Mutating a minibinder against a phage tail assembly protein

The target was a phage tail assembly protein from Pseudomonadota.

Target sequence: MAETATQKPGVLKEVKLPSGAQAIFYRRKGVALINAQRKAGGDSSRVAFALLSEIVEVDGKPCLMEDFDEMDLFDVMRLSEELGELGKSGQTPKP

Starting binder sequence: SNARFESAVDTLVTIHVADSAMQIRAAKSQKQREKLLRKHLRNLSRMFRRFRRAAGADNPEALAFLSETQAEAEEMLRDVVAELN

All structures and binding outcomes described here were predicted computationally, and none was measured.

Round 1. The H40→L variant was predicted to bind far less avidly than the starting design, which served as the reference. H40, on the binder's second helix, had only grazed target G42 and S44, yet with leucine there the binder could not be placed reliably on the target. Such marginal contacts did not explain so large a loss, and the histidine was kept.

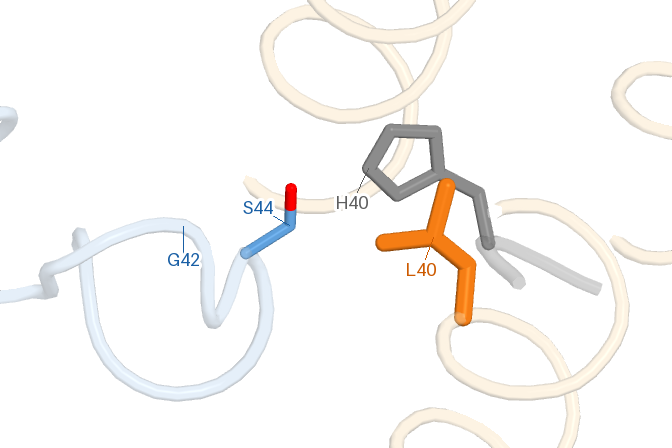
H40→L near target G42 and S44, with the old side chain in gray, the new one in orange and target residues in blue. Throughout, dashed lines are the polar contacts of just the one model drawn; only those that persist from model to model count as bonds in the text.

Round 2. Under A8→L + A54→K, the computed affinity moved sharply downward. Binder A8, on the first helix, had rested against target M77, and A54, on the second, against target L73. The double mutant had no convincing bound arrangement and was dropped. A charged lysine may have suited that hydrophobic surface poorly, or the branched leucine may have fitted badly, but the two effects could not be separated.

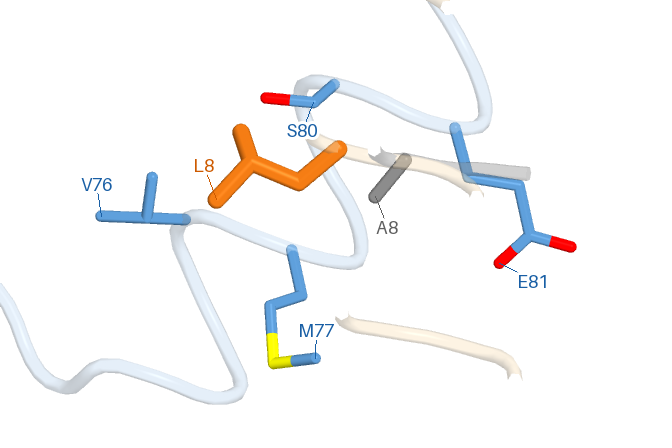
A8→L shown with target V76, M77, S80 and E81.

Round 3. The A8→Y variant was expected to bind more tightly than the reference. Where alanine had reached only target M77, tyrosine lay against both M77 and S80. The neighboring packing shifted too: binder T11 and L12 stopped leaning on target S80, and L12 met target A48. The broad ring probably covered this stretch of target helix better than a methyl group could. This variant became the reference.

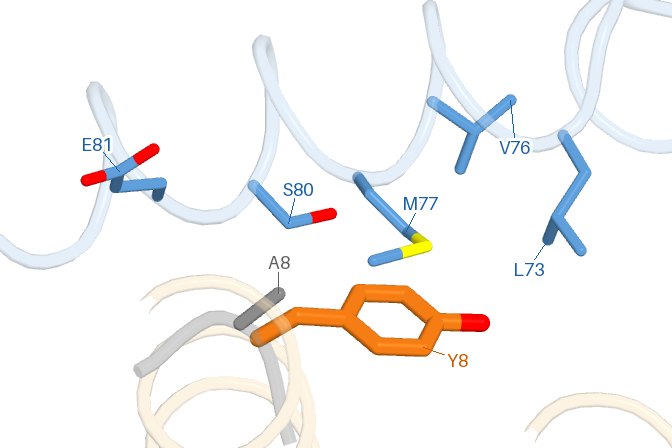
A8→Y among target L73, V76, M77, S80 and E81.

Round 4. H40→E left the design a weaker binder in the prediction. Histidine had brushed target G42 and S44, while glutamate kept only a glancing contact with S44. Since a hydrophobic and an acidic replacement had both lost ground, H40 may have mattered for the binder's own structure, although the contacts did not establish this. The reference was unchanged.

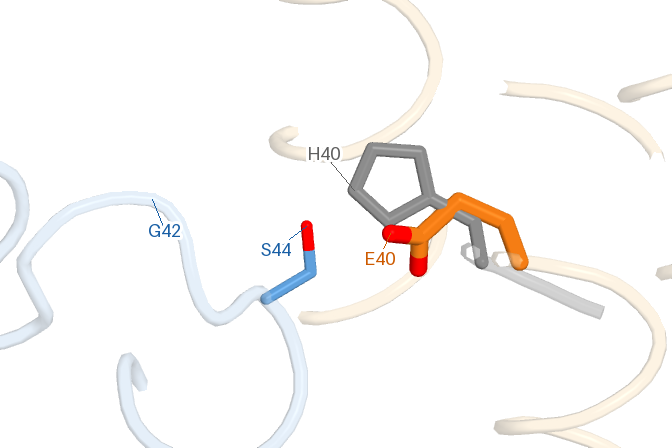
H40→E beside target G42 and S44.

Round 5. With D19→Q, the modelled affinity fell steeply. D19, on the binder's first helix, had hydrogen-bonded to target Q37 and S44 while sitting against S44 and V47. Glutamine kept that packing and the bond to Q37, but lost the bond to S44. Binder S20 and Q23 also lost hydrogen bonds to target S44, and Q23 another to the target G42 backbone. Although binder H16 gained a bond to S44, the short aspartate seemed to organize a polar network that the longer amide could not sustain. D19 stayed.

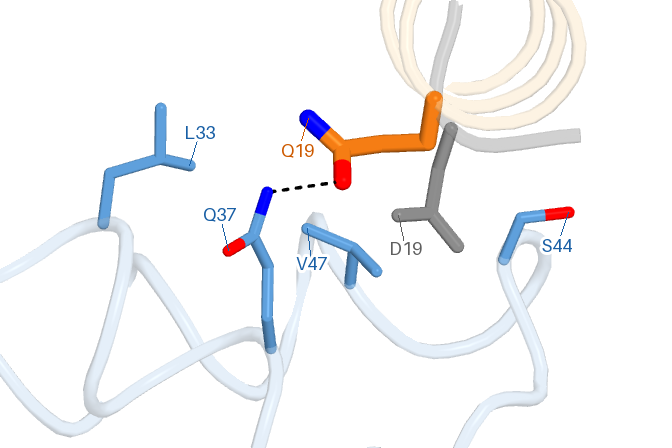
D19→Q with target L33, Q37, S44 and V47.

Round 6. The D19→N + Q23→M variant was likely to bind much less avidly than the reference. No dependable complex emerged, and neither mutation was kept. Asparagine preserved the size of binder D19 but removed the charge facing target Q37 and S44, while methionine could not reproduce the hydrogen bonds from binder Q23 to target G42 and S44. Either change, or both, could have undone the polar network.

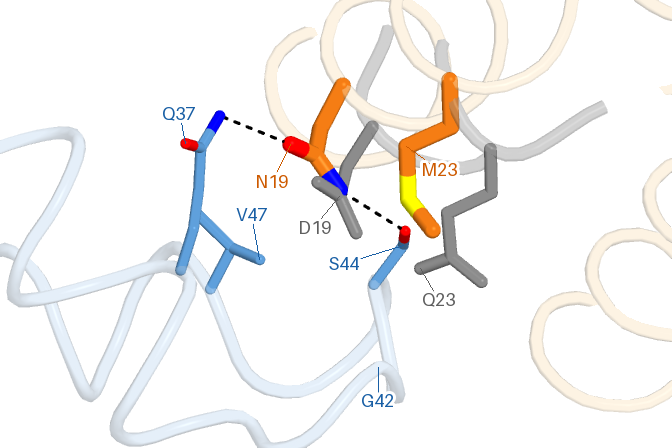
D19→N + Q23→M with target Q37, G42, S44 and V47.

Round 7. Under I15→Y, the predicted affinity moved strongly upward. Isoleucine, midway along the binder's first helix, had touched target V47 and A48. Tyrosine kept both, extended to target L33, L51, L83 and P95, and hydrogen-bonded to the backbone of target P93. Binder T11 also regained its packing against target S80, and binder L12 picked up target F49. The ring apparently filled a hydrophobic pocket that isoleucine had left partly empty, with a polar partner available for its hydroxyl. Y15 joined Y8 in the reference.

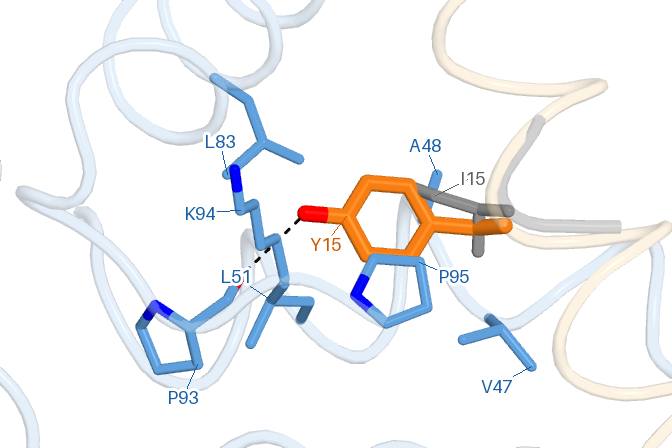
I15→Y among target V47, A48, L51, L83, P93, K94 and P95.

Round 8. The R4→K + Y15→E variant was expected to bind far less tightly than the reference. Binder R4, early in the first helix, had lain along target M77, R78 and E81 and formed a salt bridge with E81. The variant had no trustworthy binding mode and was discarded. Putting a carboxylate into the hydrophobic pocket occupied by binder Y15 was plausibly costly, but this round could not apportion the loss between the mutations.

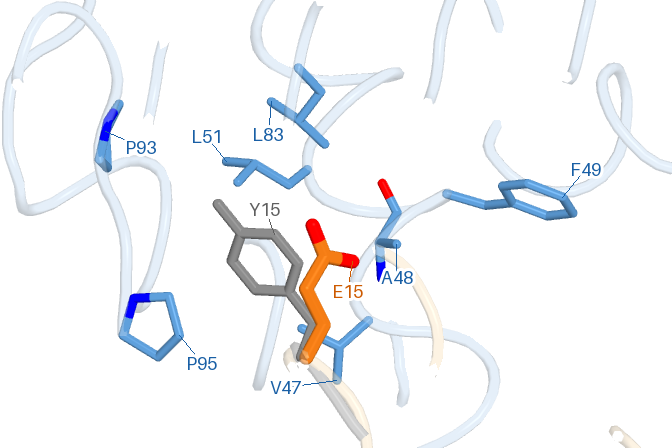
Y15→E laid onto the earlier design's pose, with target V47, A48, F49, L51, L83, P93 and P95.

Round 9. D19→K left the design a much weaker predicted binder. Its position on the target became uncertain, so there were no new contacts to interpret. Lysine reversed the charge and lengthened the side chain, and it could not accept hydrogen bonds from target Q37 and S44 as aspartate could, which probably accounted for the loss. The reference kept D19.

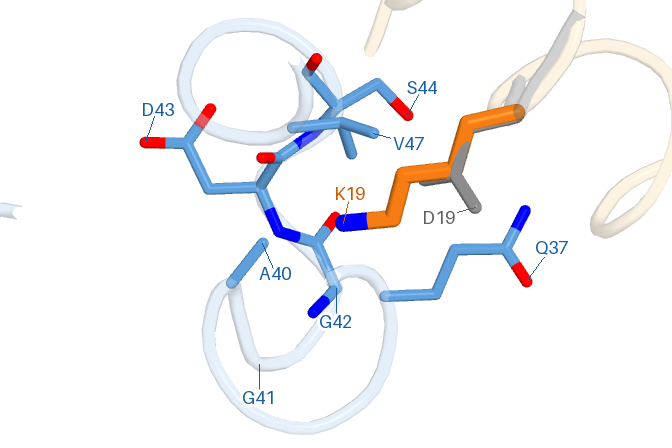
D19→K laid onto the earlier design's pose, with target Q37, A40, G41, G42, D43, S44 and V47.

Round 10. With K39→R, the computed affinity stayed about where it was. K39, on the binder's second helix, had donated a hydrogen bond to the backbone of target G42, whereas arginine made no persistent contact with the target. That bond therefore seemed to be worth little, as is common when a flexible side chain can bond to water instead. The mutation was not carried forward.

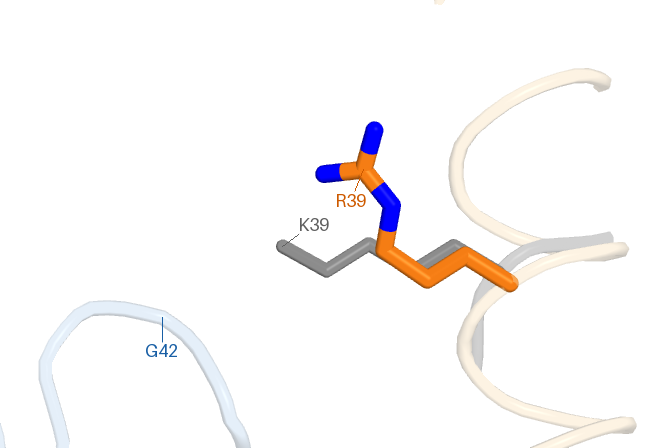
K39→R near target G42.

Round 11. The R4→K variant was predicted to bind far less avidly than the reference. Lysine lost the salt bridge to target E81 and the packing along target M77, R78 and E81, yet remained near the like charge of R78. Binder T11 also lost its packing against target S80. Positive charge alone was evidently insufficient, and arginine's reach and flat guanidinium group probably mattered. R4 was retained, and the result meant that the loss in round 8 could not be blamed simply on Y15→E.

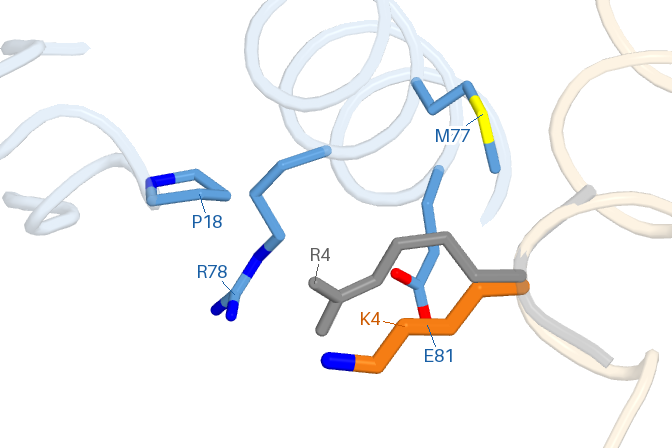
R4→K with target P18, M77, R78 and E81.

Round 12. Under the reversion Y8→A, the modelled affinity moved a long way downward. Alanine still touched target M77 and S80 and added E81, while binder L12 and A54 gained contacts with target S80 and L73, respectively. However, binder R4 came away from target M77 and R78, and binder S7 from target E81. Taken with round 3, this suggested that tyrosine both buried more surface and helped seat the start of the helix. Y8 stayed.

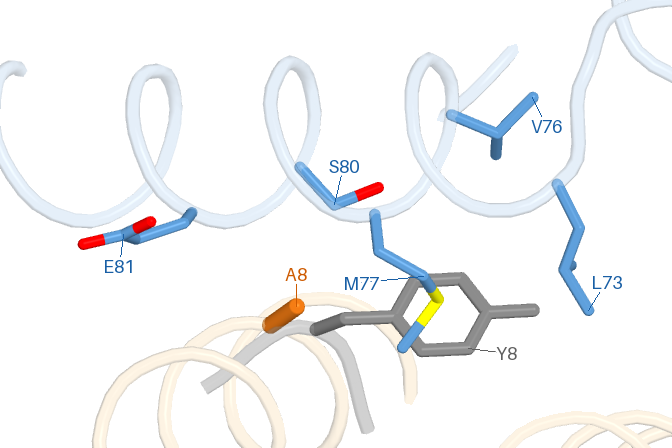
Y8→A among target L73, V76, M77, S80 and E81.

Round 13. The T11→Q variant was expected to bind much less tightly than the reference. T11, on the binder's first helix, had hydrogen-bonded to the backbone of target S80 and nestled against S80, L83 and G84. Glutamine lost the bond and the L83 contact. Binder Y15 also lost touch with target L83, and binder S7 with target E81. The helices probably approached too closely here for a long side chain, whereas threonine offered a hydroxyl and a methyl at short range. It was kept.

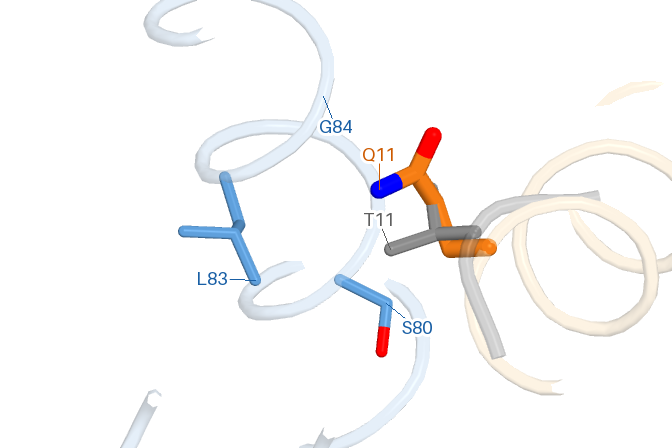
T11→Q beside target S80, L83 and G84.

Round 14. F5→I left the design a far weaker binder by prediction. Both side chains, near the start of the binder's first helix, contacted target M77. The differences lay nearby, where binder R4 no longer packed against target E81, nor binder T11 against target G84. Aromatic rings pair well with methionine, and the β-branched isoleucine may have shifted the helix, though these modest changes only partly explained the size of the loss. F5 remained.

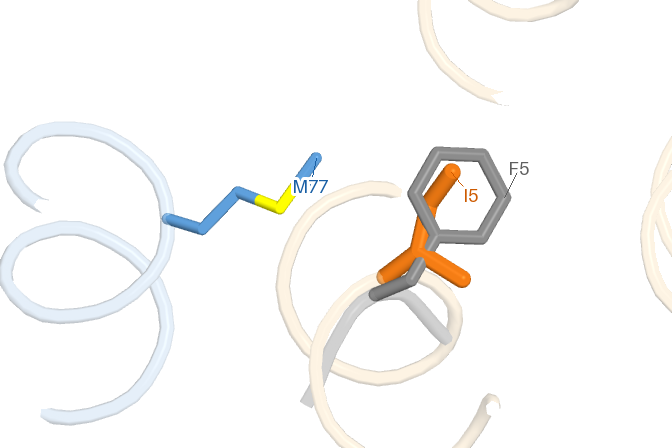
F5→I next to target M77.

Round 15. With D19→E + M47→I, the predicted affinity fell sharply. On the binder's second helix, isoleucine touched target S45 as methionine had. Glutamate kept the hydrogen bond to target Q37 but lost the one to S44, and binder S20 and Q23 each lost a bond to that serine while binder H16 gained one. The resemblance to round 5 suggested that extra length at position 19 was harmful even with the charge preserved, although M47→I could have contributed. Neither mutation was kept.

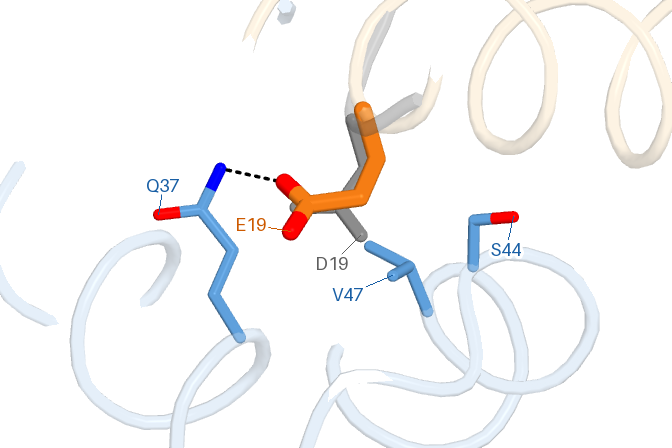
D19→E with target Q37, S44 and V47.

Round 16. The H16→F + A18→M variant was predicted to bind more avidly than the reference. Both positions lay on the binder's first helix. Phenylalanine stayed against target S44 and S45 but gave up histidine's hydrogen bond to the S45 backbone. Methionine kept alanine's contact with target P95 and reached on to L33 and Q37. Binder S20 lost one bond to target S44, and binder K39 its bond to target G42. Added nonpolar packing presumably outweighed these losses, though neither mutation was tested alone. Both were carried forward.

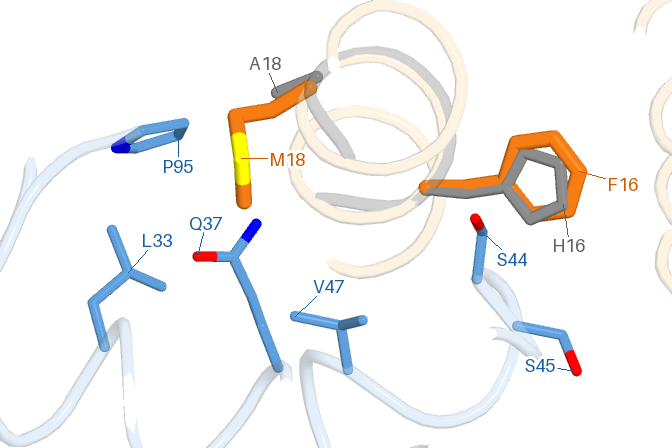
H16→F + A18→M with target L33, Q37, S44, S45, V47 and P95.

The best design overall came from round 16 and carried A8→Y + I15→Y + H16→F + A18→M. It was predicted to bind far better than the starting design, with a confidently modelled interface.

Final binder sequence: SNARFESYVDTLVTYFVMDSAMQIRAAKSQKQREKLLRKHLRNLSRMFRRFRRAAGADNPEALAFLSETQAEAEEMLRDVVAELN

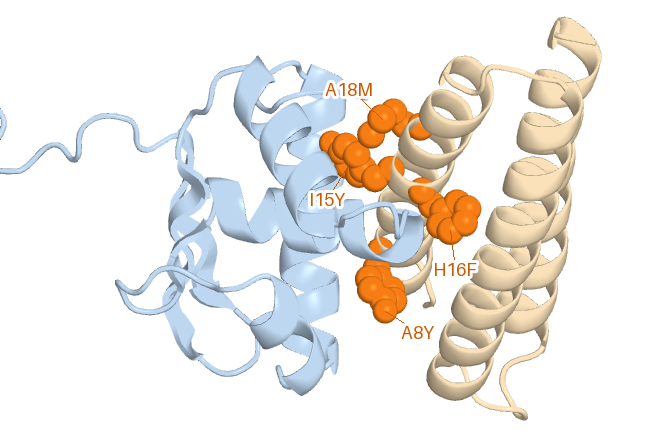
The whole final complex, with the target in pale blue, the binder in pale orange and the side chains that differ from the start as orange spheres.

For this target, the predictions favored an interface carried almost entirely by the binder's first helix. At its start they preferred arginine at position 4 to pair with target E81, aromatic rings at 5 and 8 over target M77, and a compact threonine at 11 against the target S80 backbone. The largest gain came from tyrosine at 15, reaching into the target's hydrophobic pocket around L33, V47, L51 and L83 and bonding to the P93 backbone. Phenylalanine at 16 and methionine at 18 were favored as a pair. Farther along, the preference turned polar, with aspartate at 19 bridging target Q37 and S44, supported by binder S20 and Q23.

The predictions argued against lengthening or reversing the charge of binder D19, lengthening T11, removing the rings at 5 and 8, or treating lysine as equivalent to R4. They also disfavored leucine or glutamate in place of binder H40, despite its faint contacts. Overall, they favored adding bulk where the first helix could reach more hydrophobic surface, while preserving the salt bridge and the short hydrogen-bonding side chains at 11 and 19.